# Editing a nanobody against a Sphingobacterium DUF1573 domain

How do you grip a surface where aromatic rings, charged side chains and backbone hydrogen-bonding groups sit side by side? Covering the rings can bury polar groups, which then need partners of their own. That is the problem posed by this site on a DUF1573 domain-containing protein from Sphingobacterium.

Target: MKFLVLVVATFFLFSCVQNSQKSEADTIQNINTQSNAEIQFDKEKVDFGIIPQDTLVTALYQIKNIGSDTLKITDIQPDCSCTSFYVSKFKIAPNDTASVKLNINTFHKHGNIEQYTVLVTNTKKKFYSLKNTAIVN

Starting nanobody: QVQLQESGGGLVQAGGSLRLSCAASAASEPPVLMGWYRQAPGKERAAAAAATPNGKTWAADSVKGRFTISRDNAKNTVYLQMNSLKPEDTAVYYCAALPGDFASDFYWGQGTQVTVSS

Structure prediction before any mutation:
Amino acid sequence: MKFLVLVVATFFLFSCVQNSQKSEADTIQNINTQSNAEIQFDKEKVDFGIIPQDTLVTALYQIKNIGSDTLKITDIQPDCSCTSFYVSKFKIAPNDTASVKLNINTFHKHGNIEQYTVLVTNTKKKFYSLKNTAIVN
Amino acid sequence: QVQLQESGGGLVQAGGSLRLSCAASAASEPPVLMGWYRQAPGKERAAAAAATPNGKTWAADSVKGRFTISRDNAKNTVYLQMNSLKPEDTAVYYCAALPGDFASDFYWGQGTQVTVSS
């Protein structure tokens, strides 16, 4: 319920803002890969260890813009529908931080799991992955 | 240890088309992202297009609507269909694969030259 409301509200507000940002990205910007934003993660993976089925677990990542231009998170793609996300802000000023929260539902999961989430940014590298692991009993 | 084999580059007239392919071998698990970066003369290497195993794709603004990326997960192969090519698309195109274990650890192909003549 909260995720549907957030997604709907986010889509309405982000419809205008995301369309502006995607339209901004769709405007001819011969420099959209030349930004001086640079991302630093507090960690690149979380291991939950042994957890039961039917559990929602949360991975929290802190990111910092260590570059000189605004760091932008332009897309976030978990590898499965079992994972939802929350980002505290999508535009991070130099030397500022943001959090990325991943909520992973273990329903219908068993054994060793590896969950990946791709972050898309305006940094030179552009793509980053966050890895979450667990053993689901 | 992942090896990436690119093919399909070459010389083409402006407005023409090329199709690149890149096969990943020796991978113990499918990469979480595969795609192409390109490096034009005197420029830094930059992302052109990428795809996840789930079919999510990204393309640079400069190639949107002209380049289409697709992925065959059974073959660990990614394809880049490049249409309406322009001289500014001239670059070495590098296949890239992100294994997922580290946020910034890409495997790179040797590169294939694409040259678009006026």

Each effect rests on a model's assessment of a predicted complex, so structures and outcomes alike are computed, not measured. Numbering is sequential along each chain, and both chains have a Glu44.

At the start, the binder's Leu33, Ala50, Trp58 and Phe106 surround target Phe127, while its framework reaches target Lys124, Lys125 and Lys126. Each variant is compared with the working design, the best so far.

## E29D and G100D

With E29D in CDR1 and G100D in CDR3, predicted binding is reduced. Shortening binder Glu29 takes it away from the like-charged target Glu114, but Asp100 puts another carboxylate near that same residue. Gly100's backbone hydrogen bond to target Ser129 also disappears. The repulsion seems simply to have moved.

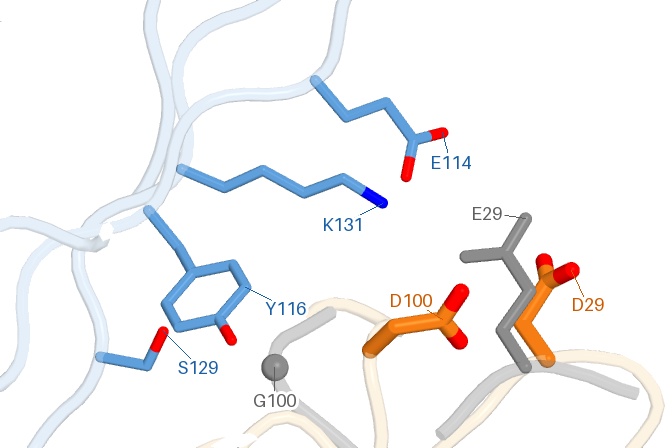
G100D and E29D with target Glu114, Tyr116, Ser129 and Lys131, showing old side chains in gray, new ones in orange and target residues in blue. Here and below, any dashes link polar atoms that lie close in one sampled model; the text goes by what most predictions agree on, which may be fewer bonds.

## L33T and F102Q

L33T in CDR1 and F102Q in CDR3 are predicted to impair binding. The pose shifts, and binder position 33 swaps packing on target Phe127 for packing and a hydrogen bond with Ser129. Phe102 was marginal, and Gln102 finds no lasting partner. The new bond may not repay the lost hydrophobic contact.

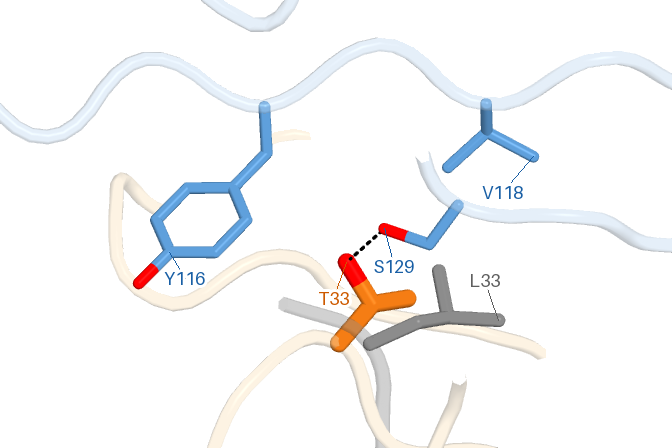
L33T with target Tyr116, Val118 and Ser129, the old binder overlaid on the new pose.

## L33F, D101T and D105A

Combining L33F in CDR1 with D101T and D105A in CDR3 makes predicted binding much weaker. No reliable pose emerges, so there are no new contacts to read. Binder Leu33 lay against target Phe127, Asp101 paired with Lys131, and Asp105 only grazed Lys125. Crowding or lost charge could be responsible.

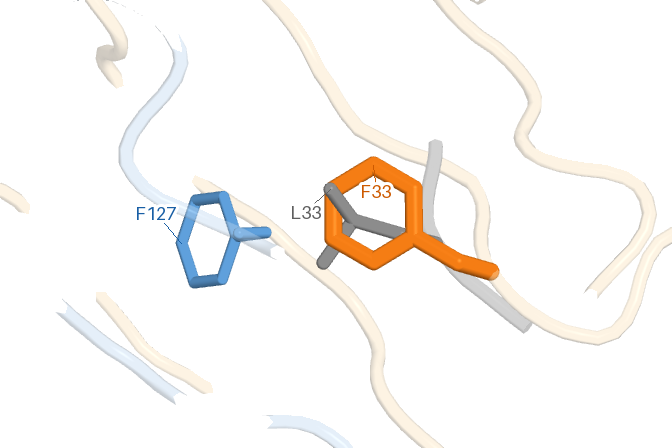
L33F with target Phe127.

## S104G and D105Q

Predicted binding is weaker with the CDR3 edits S104G and D105Q. Both original residues just brush target Lys125. Gly104 adds a backbone hydrogen bond to it and Gln105 stays peripheral, while binder Ala103 stops packing on target Glu44. These small changes do not clearly explain the result.

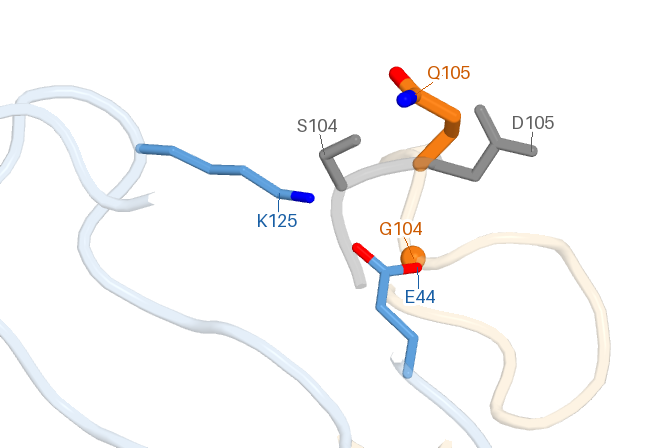
S104G and D105Q with target Glu44 and Lys125.

## F102G and S104N

F102G and S104N, both in CDR3, are predicted to improve binding. Where binder Ser104 hardly reached the target, Asn104 hydrogen-bonds to its Glu44 and Ser129, packs on Tyr128 and bonds to Lys125 through the backbone. An amide both donates and accepts hydrogen bonds, which suits this polar patch. Gly102 removes a little-used ring and may help the loop settle, so the credit cannot be divided. Both edits enter the working design.

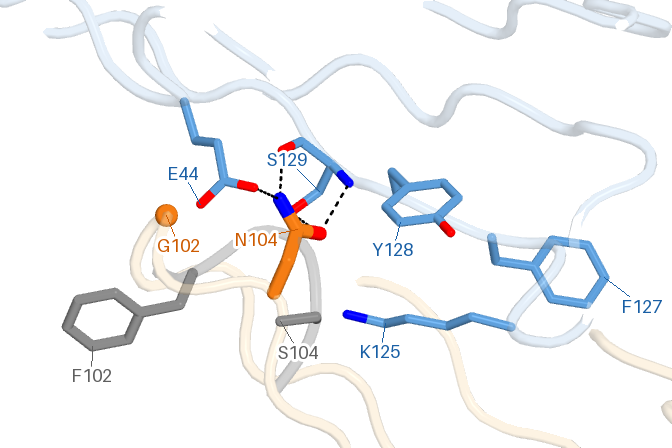
S104N and F102G with target Glu44, Lys125, Phe127, Tyr128 and Ser129.

## V32I, K56R and L98Q

With one edit per CDR, V32I, K56R and L98Q, predicted binding is sharply reduced. Binder Ile32 keeps valine's contact with target Tyr116, and Gln98 trades packing on Tyr128 for a hydrogen bond to Ser129. Lys56, which in the working design pairs with target Asp75 and packs on Gln77, becomes an arginine that only skims Gln77 and Pro78. Keeping the charge does not keep the contacts.

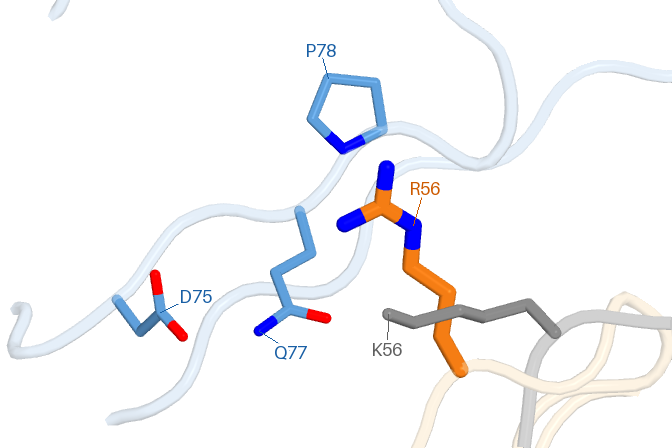
K56R with target Asp75, Gln77 and Pro78.

## V32I, L98Q and G100S

When V32I and L98Q come with G100S in CDR3, predicted binding is improved. In a shifted pose, binder Ile32 extends from target Tyr116 to Ser129 and Lys131, with a backbone hydrogen bond to Ser129. Gln98 keeps leucine's packing on Tyr128 and also bonds to the Ser129 backbone. Ser100 rests on target Lys45, where glycine had little contact, and binder Glu29 gains a salt bridge to that lysine.

The bridge from binder Lys56 to target Asp75 is lost here too, so that loss alone seems unlikely to explain the previous variant. The two differ at both 56 and 100, leaving no edit isolated. All three edits join the working design.

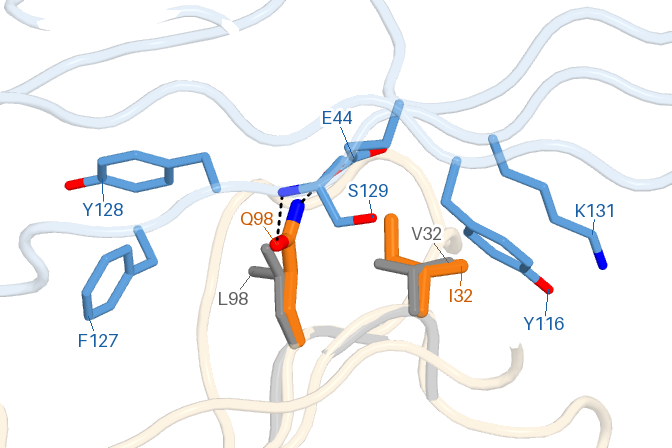
V32I and L98Q with target Tyr116, Tyr128, Ser129 and Lys131, the old binder overlaid on the new pose.

## I32F, P53L and N54K

I32F in CDR1, with P53L and N54K in CDR2, leaves predicted binding far weaker. The binder shifts, and Phe32 reaches target Val118 but gives up Lys131 and the backbone bond to Ser129. Binder Pro53 and Asn54 both packed on target Tyr116, and neither replacement does. Lys54 forms a salt bridge with target Asp79, apparently a poor exchange for asparagine's hydrogen bonds to Asp79 and the Glu114 backbone.

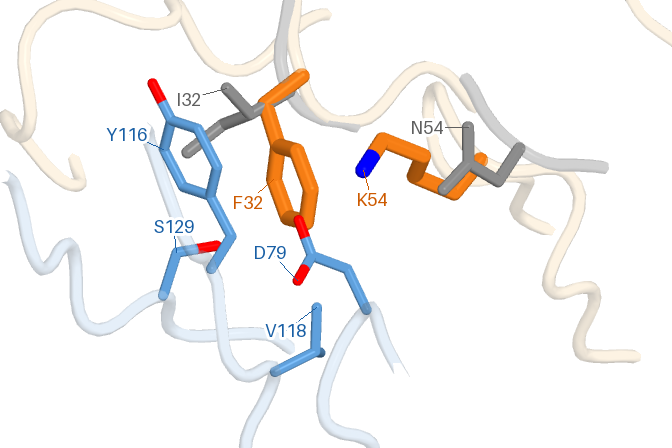
I32F and N54K with target Asp79, Tyr116, Val118 and Ser129, the old binder overlaid on the new pose.

## L33G, N54V and F106L

Spread across the three CDRs, L33G, N54V and F106L are predicted to impair binding severely. No dependable pose remains to show why. Glycine removes the side chain lying on target Phe127 and Ser129, valine cannot make asparagine's side-chain hydrogen bonds, and leucine replaces the ring against target Lys125 and Tyr128. Any of these could matter.

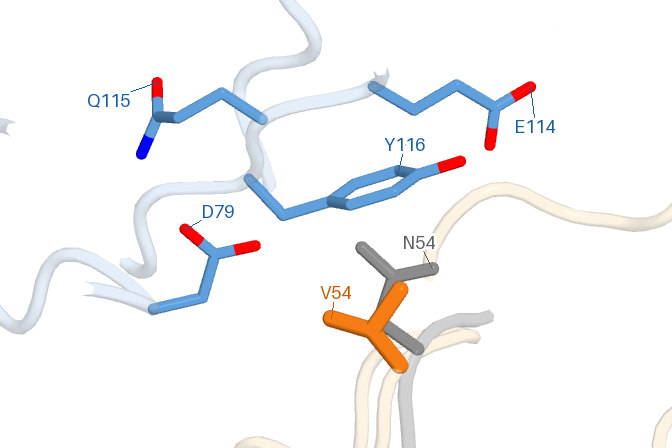
N54V with target Asp79, Glu114 and Tyr116.

## K56R and F106P

For K56R in CDR2 with F106P in CDR3, predicted binding is greatly reduced. Binder Arg56 packs on target Gln77 as lysine did, but Pro106 loses Tyr128 and scarcely reaches Lys125. Proline offers less surface and constrains the backbone. As the pose shifts, binder Glu29 leaves target Lys45 for the like-charged Glu114, and Ile32 loses its bond to Ser129.

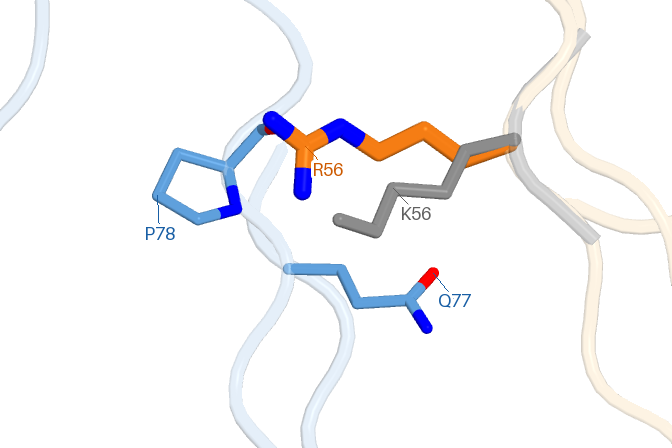
K56R with target Gln77 and Pro78, the old binder overlaid on the new pose.

## T52I and P99S

Predicted binding is much weaker with T52I in CDR2 and P99S in CDR3. Binder Thr52 sat against target Tyr116, whereas Ile52 packs on Gln77 and Phe127 in a shifted pose. Pro99 made little contact and Ser99 makes none consistently, though proline may have shaped the loop. Binder Glu29 and Ile32 again lose their links to target Lys45 and Ser129.

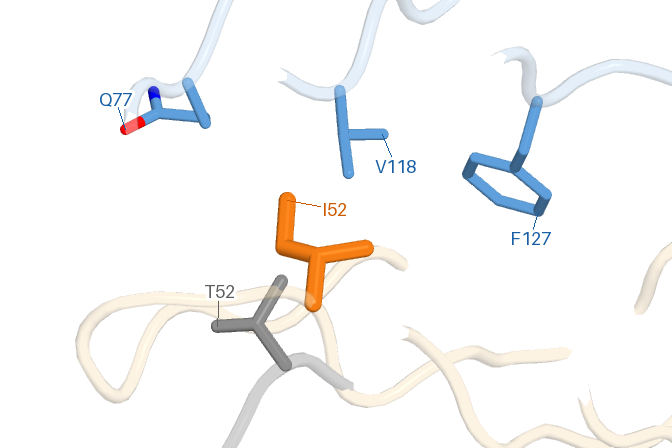
T52I with target Gln77, Val118 and Phe127, the old binder overlaid on the new pose.

## I32V and G102R

Reverting CDR1 with I32V while adding G102R in CDR3 gives weaker predicted binding. Binder Val32 keeps all of isoleucine's contacts. Arg102, however, loses glycine's backbone hydrogen bond to target Glu44 and forms no salt bridge despite their opposite charges. Binder Ser100 also leaves target Lys45, suggesting a disturbed CDR3.

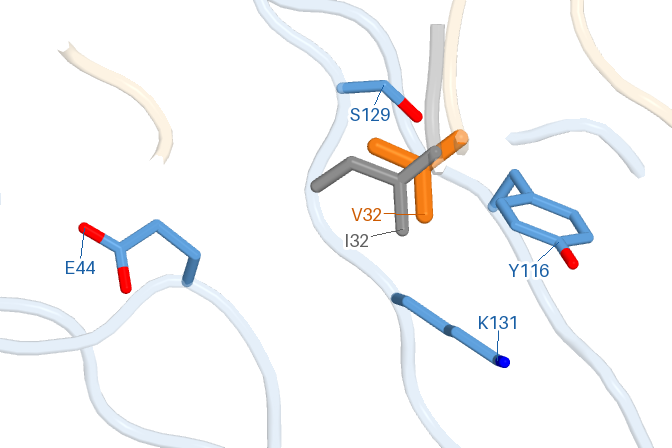
I32V with target Glu44, Tyr116, Ser129 and Lys131.

## A50V and G102S

With A50V in CDR2 and G102S in CDR3, predicted binding is essentially unchanged. Binder Val50 packs on target Phe127 as alanine did, and Ser102 keeps the backbone bond to target Glu44. Binder Glu29 loses its salt bridge while Ser100 gains a backbone bond to target Lys45, so that bridge appears dispensable here. Neither edit is carried forward.

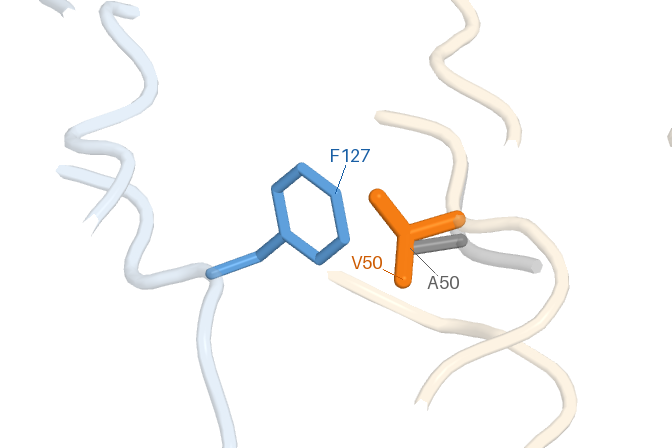
A50V with target Phe127.

## P53M and F106H

P53M in CDR2 and F106H in CDR3 are predicted to impair binding heavily. Binder Met53 still touches target Tyr116, but lacks proline's rigidity. His106, smaller and more polar than phenylalanine, keeps target Lys125 and loses Tyr128. The pose shifts, returning binder Glu29 to target Glu114 and breaking Ile32's bond to Ser129.

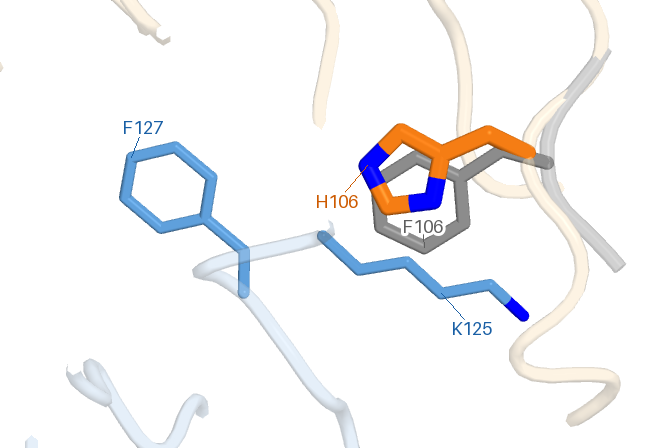
F106H with target Lys125 and Phe127, the old binder overlaid on the new pose.

## T52M and D101H

After T52M in CDR2 and D101H in CDR3, predicted binding is strongly reduced. Binder Asp101 lay near the like-charged target Glu44, and His101 removes that pairing but only brushes Lys131. Met52, like Ile52, leaves target Tyr116 for Gln77 and Phe127, and the binder's links to Lys45 and Ser129 through Glu29 and Ile32 break. The repeated shift suggests that larger hydrophobic residues at 52 favor a poorer pose.

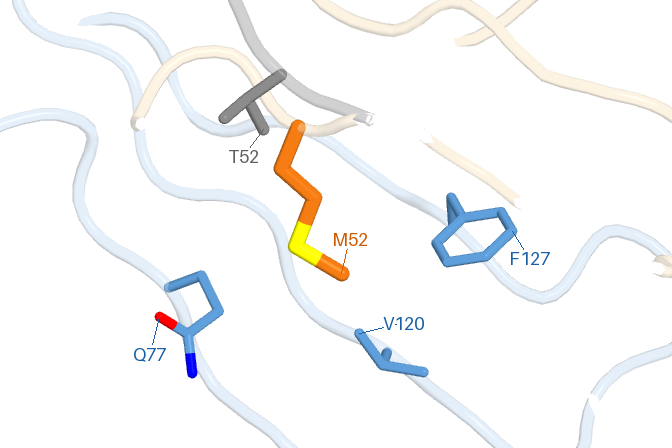
T52M with target Gln77, Val120 and Phe127, the old binder overlaid on the new pose.

## What this target wants from a binder

The best design carries V32I, L98Q, G100S, F102G and S104N. Its modelled interface is confident, and its predicted binding is far stronger than at the start.

Final nanobody: QVQLQESGGGLVQAGGSLRLSCAASAASEPPILMGWYRQAPGKERAAAAAATPNGKTWAADSVKGRFTISRDNAKNTVYLQMNSLKPEDTAVYYCAAQPSDGANDFYWGQGTQVTVSS

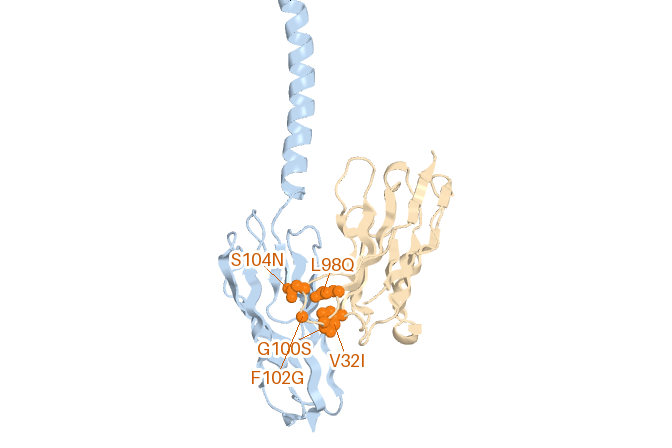
The whole final complex, with the target pale blue, the binder pale orange and side chains that differ from the start as orange spheres.

The predictions favor hydrophobic cover for the target's rings. Binder Leu33, Ala47, Ala50 and Trp58 surround target Phe127, and Phe106 lies on Lys125 and Tyr128. Target Tyr116 is met by a branched aliphatic residue at binder position 32 and the compact Thr52, Pro53 and Asn54.

For the polar patches, they favor neutral amides: binder Asn54 at target Asp79, Gln98 at the Ser129 backbone, and Asn104 at Glu44 and the Phe41 backbone. Small residues suit binder positions 100 and 102. Salt bridges from binder Glu29 and Glu44 to target Lys45 and Lys124 complete the interface.

The predictions disfavor acids near target Glu114, extra bulk at binder positions 52 and 53, arginine at 56 or 102, and replacing Leu33 or Phe106. Because every variant combines edits, these preferences are inferences from patterns, with no single substitution tested alone.